# A minibinder against bacterial superoxide dismutase

Our target, a bacterial superoxide dismutase: MEKPIEEILANLEVLPEQIRGAVRNNGGGFYNHNLYFEIMGPNAGGEPAGELAEKIKEAFGSFDAFKEEFSKAAATRFGSGWAWLVVNKDGKLKVTSTANQDNPLMPGATSCGCSQGTPILGIDVWEHAYYLNYQNRRPDYISAFFNVINWDEVSKKYEATK

Our starting binder, 66 residues long: QLSPEIKRALRRMIEEMREMLEELRPEVVTDERAEALGISREALEAMWRQMEEFYRQAQGLLKYLQ

In silico complex, binder last:
């Protein structure tokens, strides 16, 4: 665990029950939104390069296949939440989603323990993320999101997991 | 009630959250970013205010760290 917020979110069970929910929601919500804004930096759009691009092809078959899997996770998230590209504990890339302000750092937040790990890309699919411009058209919002991803920033986050 | 180790970790987390807000703010709430995402500047600002509110609520835990 490299950062205080990541350390706490990955170990929520060590917190007293009385504050655990508040830390989960407010720490999680902050972490998720900060990551969301960080990956929308300059040089947005296009495709990843370098080792991240190679690992995406290895994990998903192609960048287009990755986009399909990520978009499906975001589109089918029941209720409000987030979809993620994650580096799991084995260093493998996985796509997953989480409810509410949960994220893949949190034990039990992903459907499979194999998808628990450090998120490097995330899309906010809470209603407030897309309502004003896309109304109930979540797929249109997800499609536009790919035009704003700064893949250099995502690659930096990937390298930090090593 | 809280152990010293947990108090210290929570203080570190809250200070990190403050630093992240200050470091990131000028770059992300802009007309250019809102246009690229296809939303209004006001919608993007509202998402940023949500992040600020998460920080304010987390600060409320400091009363348990006194």
């Amino acid at each position: 665990m490299e950062k205080p917020i990541e350390e706490i979110l990955a170990n929520l069970e060590v917190l007293p029950e009385q504050i655990r929910g508040a830390v989960r929601n407010n720490g999680g919500g902050f972490y998720n939104h900060n990551l969301y804004f960080e990956i929308m930096g300059p040089n947005a759009g296009g495709e990843p390069a370098g080792e991240l691009a190679e690992k995406i092809k290895e994990a998903f078959g192609s960048f287009d296949a990755f986009k399909e899997e990520f978009s499906k996770a975001a589109a089918t998230r029941f209720g409000s939440g987030w979809a993620w590209l994650v580096v799991n504990k084995d260093g493998k890339l996985k796509v997953t989603s989480t409810a509410n302000q949960d994220n893949p750092l949190m034990p039990g937040a992903t459907s499979c323990g194999c998808s628990q790990g450090t998120p490097i890309l995330g899309i906010d699919v809470w209603e407030h993320a897309y309502y004003l411009n896309y109304q109930n058209r979540r797929p249109d919002y997800i499609s536009a999101f790919f035009n704003v991803i700064n893949w250099d920033e995502v690659s930096k986050k990937y390298e930090a997991t090593k | 009630q809280l152990s010293p180790e947990i108090k210290r970790a929570l203080r570190r987390m809250i200070e990190e959250m403050r630093e992240m807000l200050e470091e990131l703010r000028p770059e992300v709430v802009t007309d250019e970013r809102a246009e690229a995402l296809g939303i209004s500047r006001e919608a993007l600002e509202a998402m940023w205010r949500q992040m600020e509110e998460f920080y304010r609520q987390a600060q409320g835990l400091l009363k348990y760290l006194q």

The site centred on a target helix bearing N26, F30, H33, N34 and F37. Target I5 and I8 lay on one flank, with M40 and V148 on the other.

All structures and binding outcomes here were computed, not measured. Each candidate applied its edits to the best binder so far, the incumbent.

## Along the central helix

We began with M20→Q, R33→L and F54→I. M20 had touched target F30 and N34, R33 had hydrogen-bonded to the target's M40 backbone, and F54 had covered target N26, G29, F30, H33 and Q101. The predicted interaction was neither stronger nor weaker, so the incumbent stayed. I54 lost target H33 and Q101, while L33 added G41 and P42. Perhaps loss and gain cancelled.

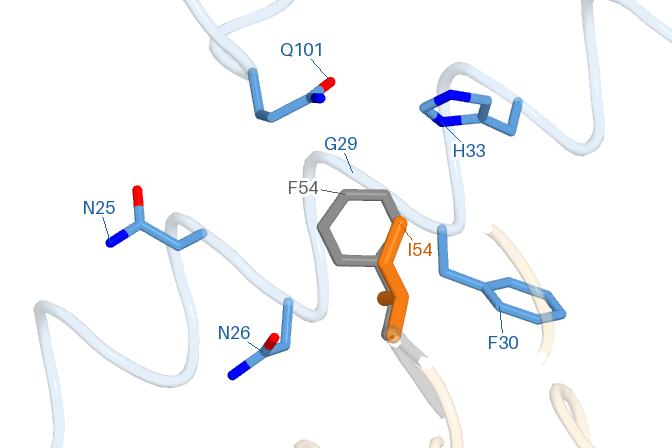
F54→I near target N26, F30 and H33, with the old side chain gray, the new one orange and target residues blue. Only one of the repeated predictions is pictured each time, with dashes for its possible hydrogen bonds; the text counts only contacts that most of the models share.

Next came E16→R, M17→F and M51→A. On the target, E16 had contacted P4 and I5, M17 had touched I5 and F30, and M51 had spanned F30, H33, N34 and F37. Predicted binding dropped sharply. The pose shifted, and A51 retained only target H33. Shortening that methionine plausibly hollowed out the interface, though the other edits may have contributed.

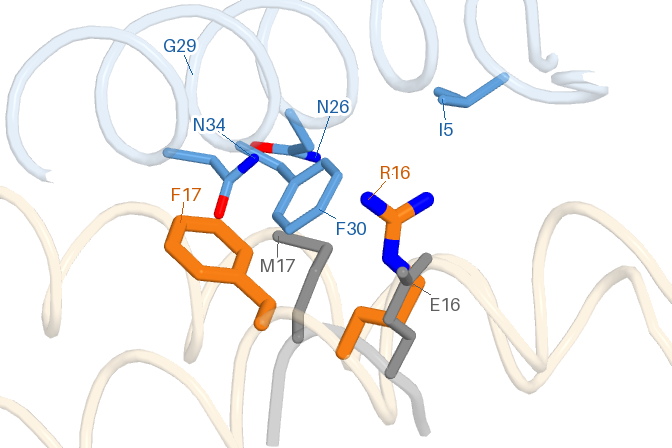
E16→R and M17→F near target I5 and F30, with the old binder laid onto the new pose.

L24→H replaced a loop leucine resting on target N34 and E38. This was likely a wash. The histidine hydrogen-bonded to N34, but binder backbone bonds to target N133 and Y134 disappeared.

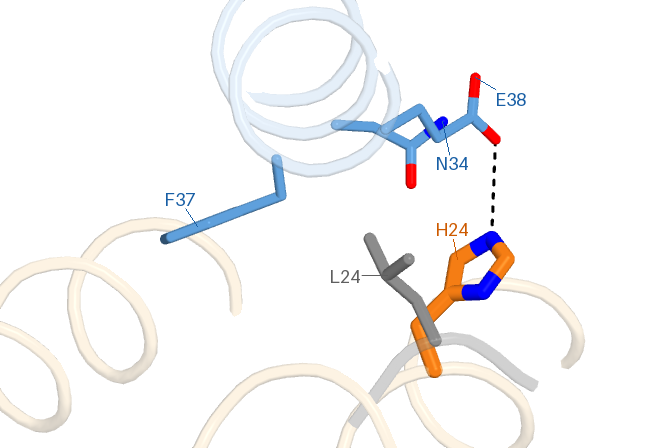
L24→H beside target N34, F37 and E38.

F54→L changed the ring lying across target N26 through H33 and Q101. It made the predicted interaction weaker. Leucine held only target G29 and F30, suggesting that a flat ring covers this glycine-bearing surface better than a branched chain does.

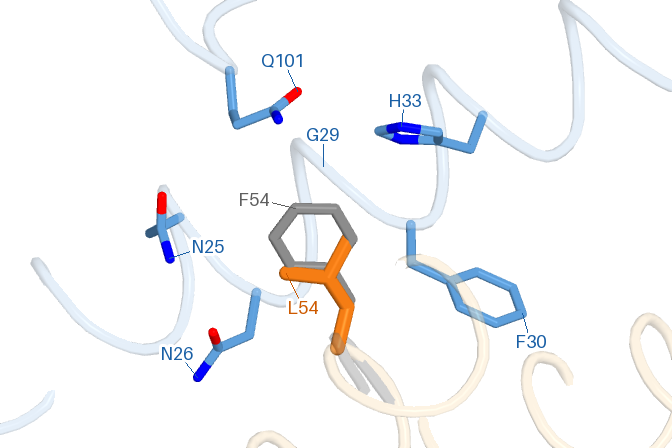
F54→L near target N26, G29, F30 and H33.

## The flanks and the aromatic centre

We then tried I6→Q, R12→M and A36→N. I6 had grazed target V14 through P16, R12 had touched target P4, and A36 had skimmed target V148. Modelled binding dropped. Q6 gained a hydrogen bond to the target's V14 backbone, while a bond to target N133 vanished. The contacts left the cause unclear.

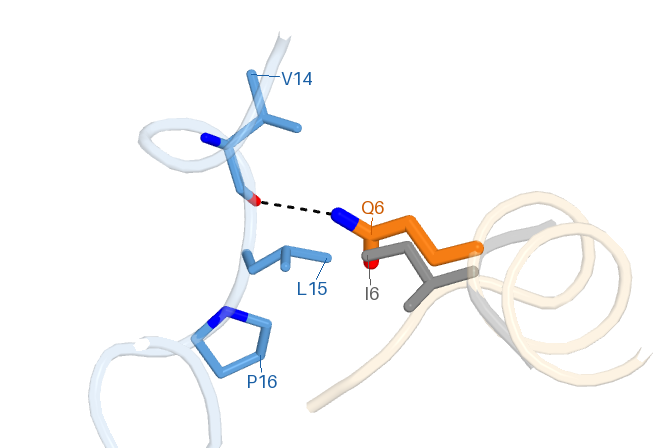
I6→Q beside target V14, L15 and P16.

R12→E, M17→F and M47→Q altered residues touching, respectively, target P4, I5 and F30, and Y36 and A129. The combination was likely a setback. Q47 lost target Y36, and binder E16 lost its hold on target P4 and I5. A poorer polar partner for Y36, or crowding by F17, could have been responsible.

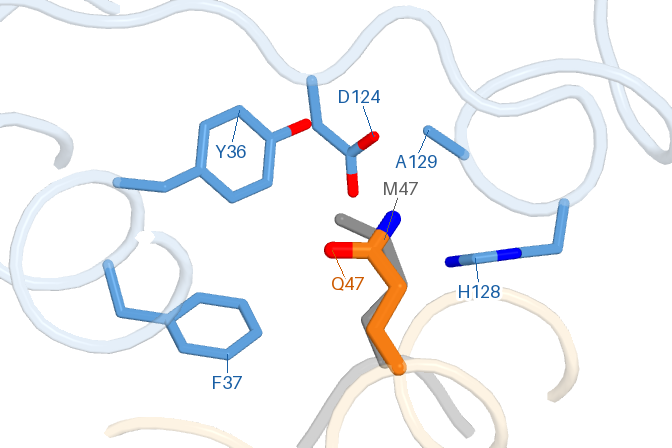
M47→Q near target Y36, F37 and A129.

L44→I moved the branch point of a side chain packed against target F37. The computed interaction became weaker, although isoleucine still touched F37. Contacts did not explain this, but isoleucine's branching near the backbone generally suits helices less well.

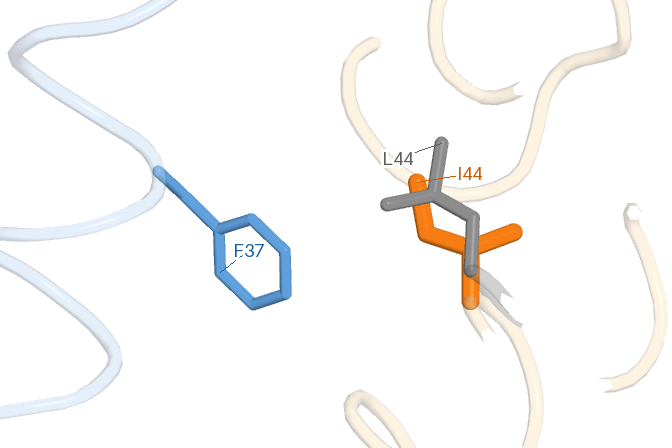
L44→I beside target F37.

The next candidate combined M13→F, M17→W and M51→A. M13 had rested on target I5 and I8, M17 on I5 and F30, and M51 on the central helix. Predicted binding fell steeply, and no reliable pose emerged. Added bulk at the flank and lost bulk at the centre were both plausible culprits.

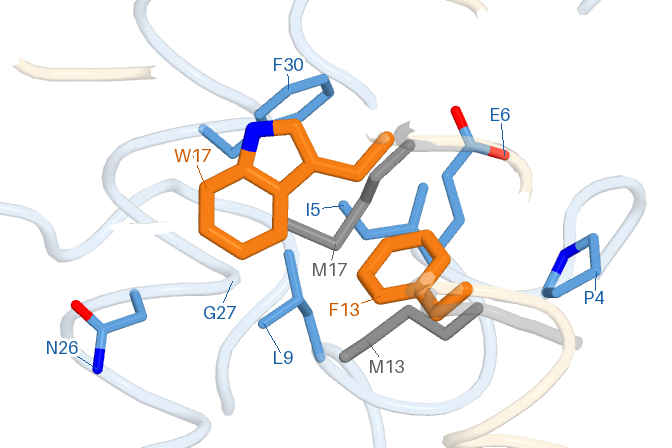
M13→F and M17→W near target I5 and F30, with the variant laid onto the earlier design's pose.

L24→Y, A36→L and F54→V changed residues beside, respectively, target N34 and E38, V148, and the patch around G29. This was likely a major setback. The binder's placement became too uncertain to read contacts. Valine may have covered too little of that patch, but its effect was not isolated.

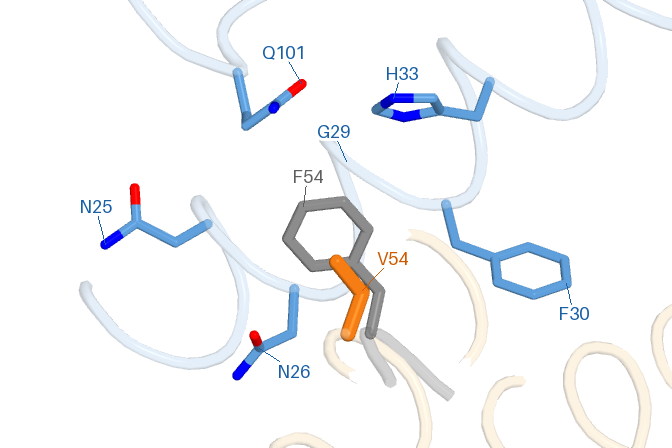
F54→V with target N26, G29, F30 and H33.

## The M40 loop and the N26 patch

R33→F replaced the arginine that packed against target M40 and bonded to its backbone. It made the predicted interaction stronger, and this candidate became the incumbent. The ring contacted target F37, M40, G41 and P42. Covering that largely nonpolar surface apparently outweighed losing the hydrogen bond.

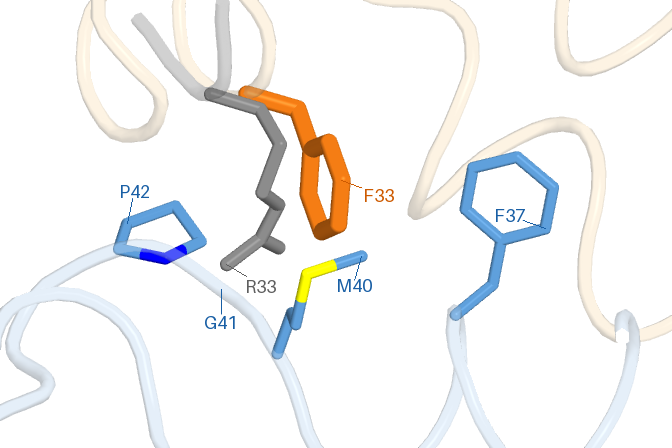
R33→F beside target F37, M40, G41 and P42.

On that background came L24→A, Q50→E and F54→H. L24 had touched target N34 and E38, Q50 had brushed target H33, and F54 had covered the patch around target G29. Predicted binding rose greatly, and all three edits were carried forward.

H54 kept a flat ring over target G29 and F30, reached N25 and hydrogen-bonded to N26. E50 settled against target H33, while A24 scarcely reached N34. Binder R25 now bonded to the backbone of target E38 and M40, perhaps given room by the smaller neighbour, and binder F33 shifted toward target V148. No single edit could claim the gain.

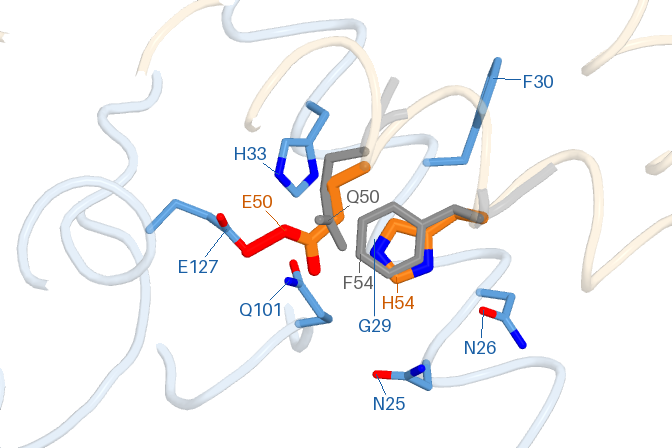
F54→H and Q50→E near target N25, N26, F30 and H33.

We followed with E16→M, F33→K and A46→P. E16 had packed on target K3, P4 and I5 and bonded to the I5 backbone. F33 had touched target G41 and V148, and A46 had made no lasting contact. This was likely a severe setback. M16 kept only packing against I5, K33 bonded to the target's M40 backbone, and binder R25 lost its bonds. Proline, lacking a backbone NH, may also have distorted the binder's third helix.

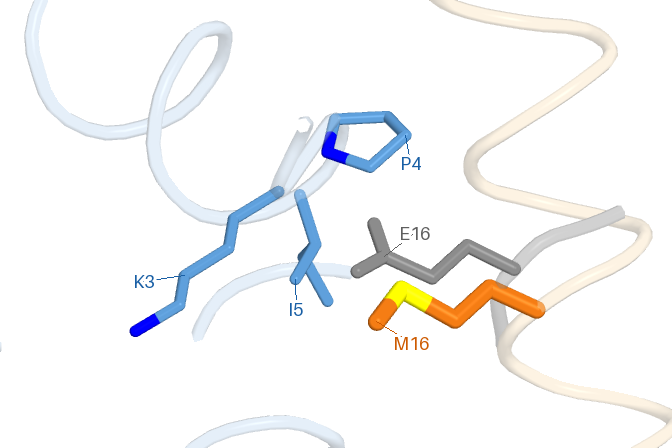
E16→M beside target K3, P4 and I5.

E16→N, A36→G and Q57→I changed that same partner of target I5, a residue grazing target A144 and V148, and one touching target N26. The modelled interaction was neither stronger nor weaker. N16 preserved the bond to the I5 backbone and I57 still touched N26, which may explain the tolerance.

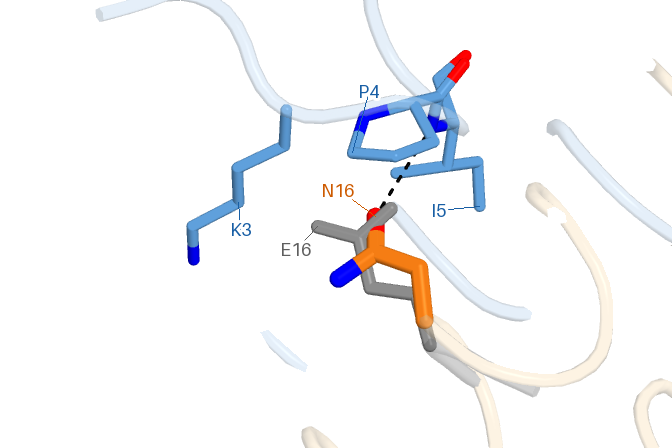
E16→N beside target K3, P4 and I5.

H54→Q replaced the ring that contacted target N25, N26, G29 and F30. Predicted binding dropped. Glutamine hydrogen-bonded to target H33 and the F30 backbone, but lost N25 and the bond to N26. Polarity alone seemed insufficient, so ring shape or the particular bonding partner probably mattered.

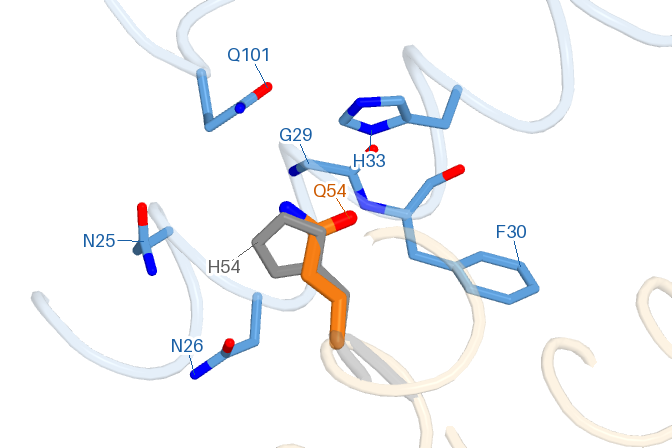
H54→Q near target N25, N26, F30 and H33.

## Around the rim

With A9→G, A36→E and E50→D, we changed residues brushing target I8, brushing A144 and V148, and packing on H33, respectively. This was likely a wash. E36 reached target P42 and V148 and bonded to the N43 backbone, while D50 retained H33. Glycine's helix-loosening tendency may have offset any gain.

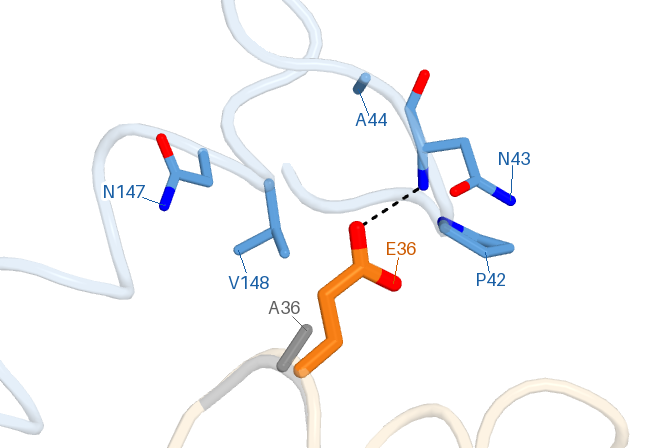
A36→E near target P42, N43 and V148.

A43→Y enlarged a residue that had no consistent target contact in the incumbent. It made the predicted interaction neither stronger nor weaker. Tyrosine reached target A129, perhaps too peripheral a contact to matter.

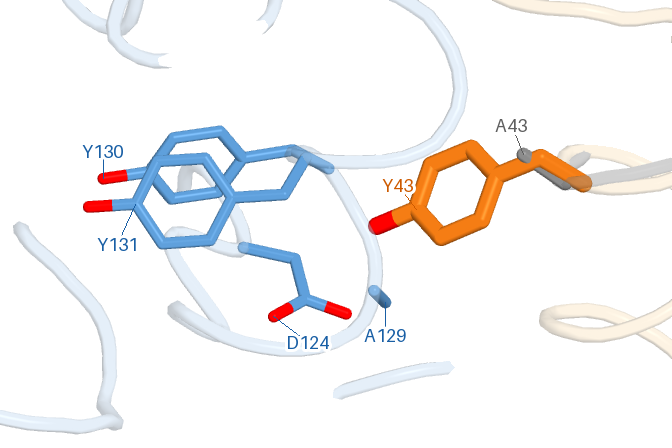
A43→Y near target A129, Y130 and Y131.

A43→F put a ring without the hydroxyl in place of the same unengaged alanine. Predicted binding stayed level. F43 touched target W126 and A129, and binder M47 also reached W126. Again, extra rim contact apparently added little.

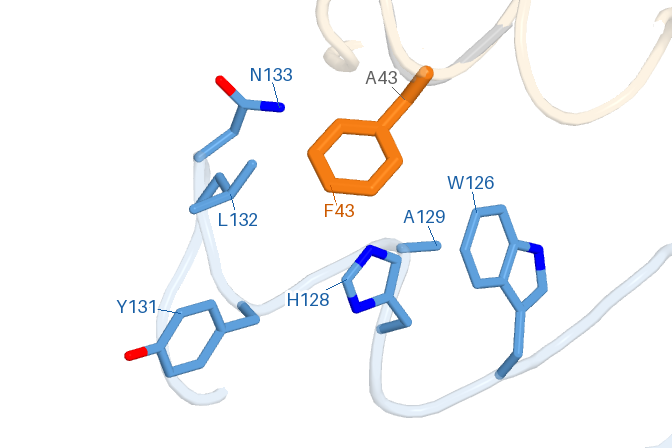
A43→F near target W126 and A129.

## What this target wants

The best design carried L24→A, R33→F, Q50→E and F54→H. It was predicted to bind far better than the start, with a confidently modelled interface.

Its sequence: QLSPEIKRALRRMIEEMREMLEEARPEVVTDEFAEALGISREALEAMWREMEEHYRQAQGLLKYLQ

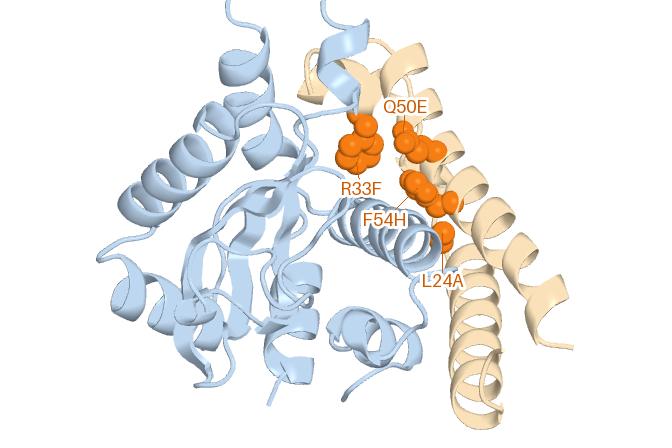
The final complex, with the target pale blue, the binder pale orange and side chains that differ from the start as orange spheres.

The predictions favored a nonpolar centre, with binder M17, M20, L21, M51 and Y55 around target F30, and V28, L44, M47 and W48 against target F37. Several of these were never edited, so their support came from contacts alone.

Around that centre, they favored a flat ring at binder position 54, with histidine bonding to target N26 in the best design, and phenylalanine at 33 near the target's M40 loop. Position 16 appeared to suit a side chain that accepts a hydrogen bond from the target's I5 backbone. Alanine at 24 and glutamate at 50 were supported only alongside H54.

The predictions argued against leucine or glutamine at binder position 54 and isoleucine at 44. Aromatics at 17, alanine at 51 and proline at 46 also warranted caution, though each appeared only alongside other edits. Rings at 43 added contacts without improving predicted binding.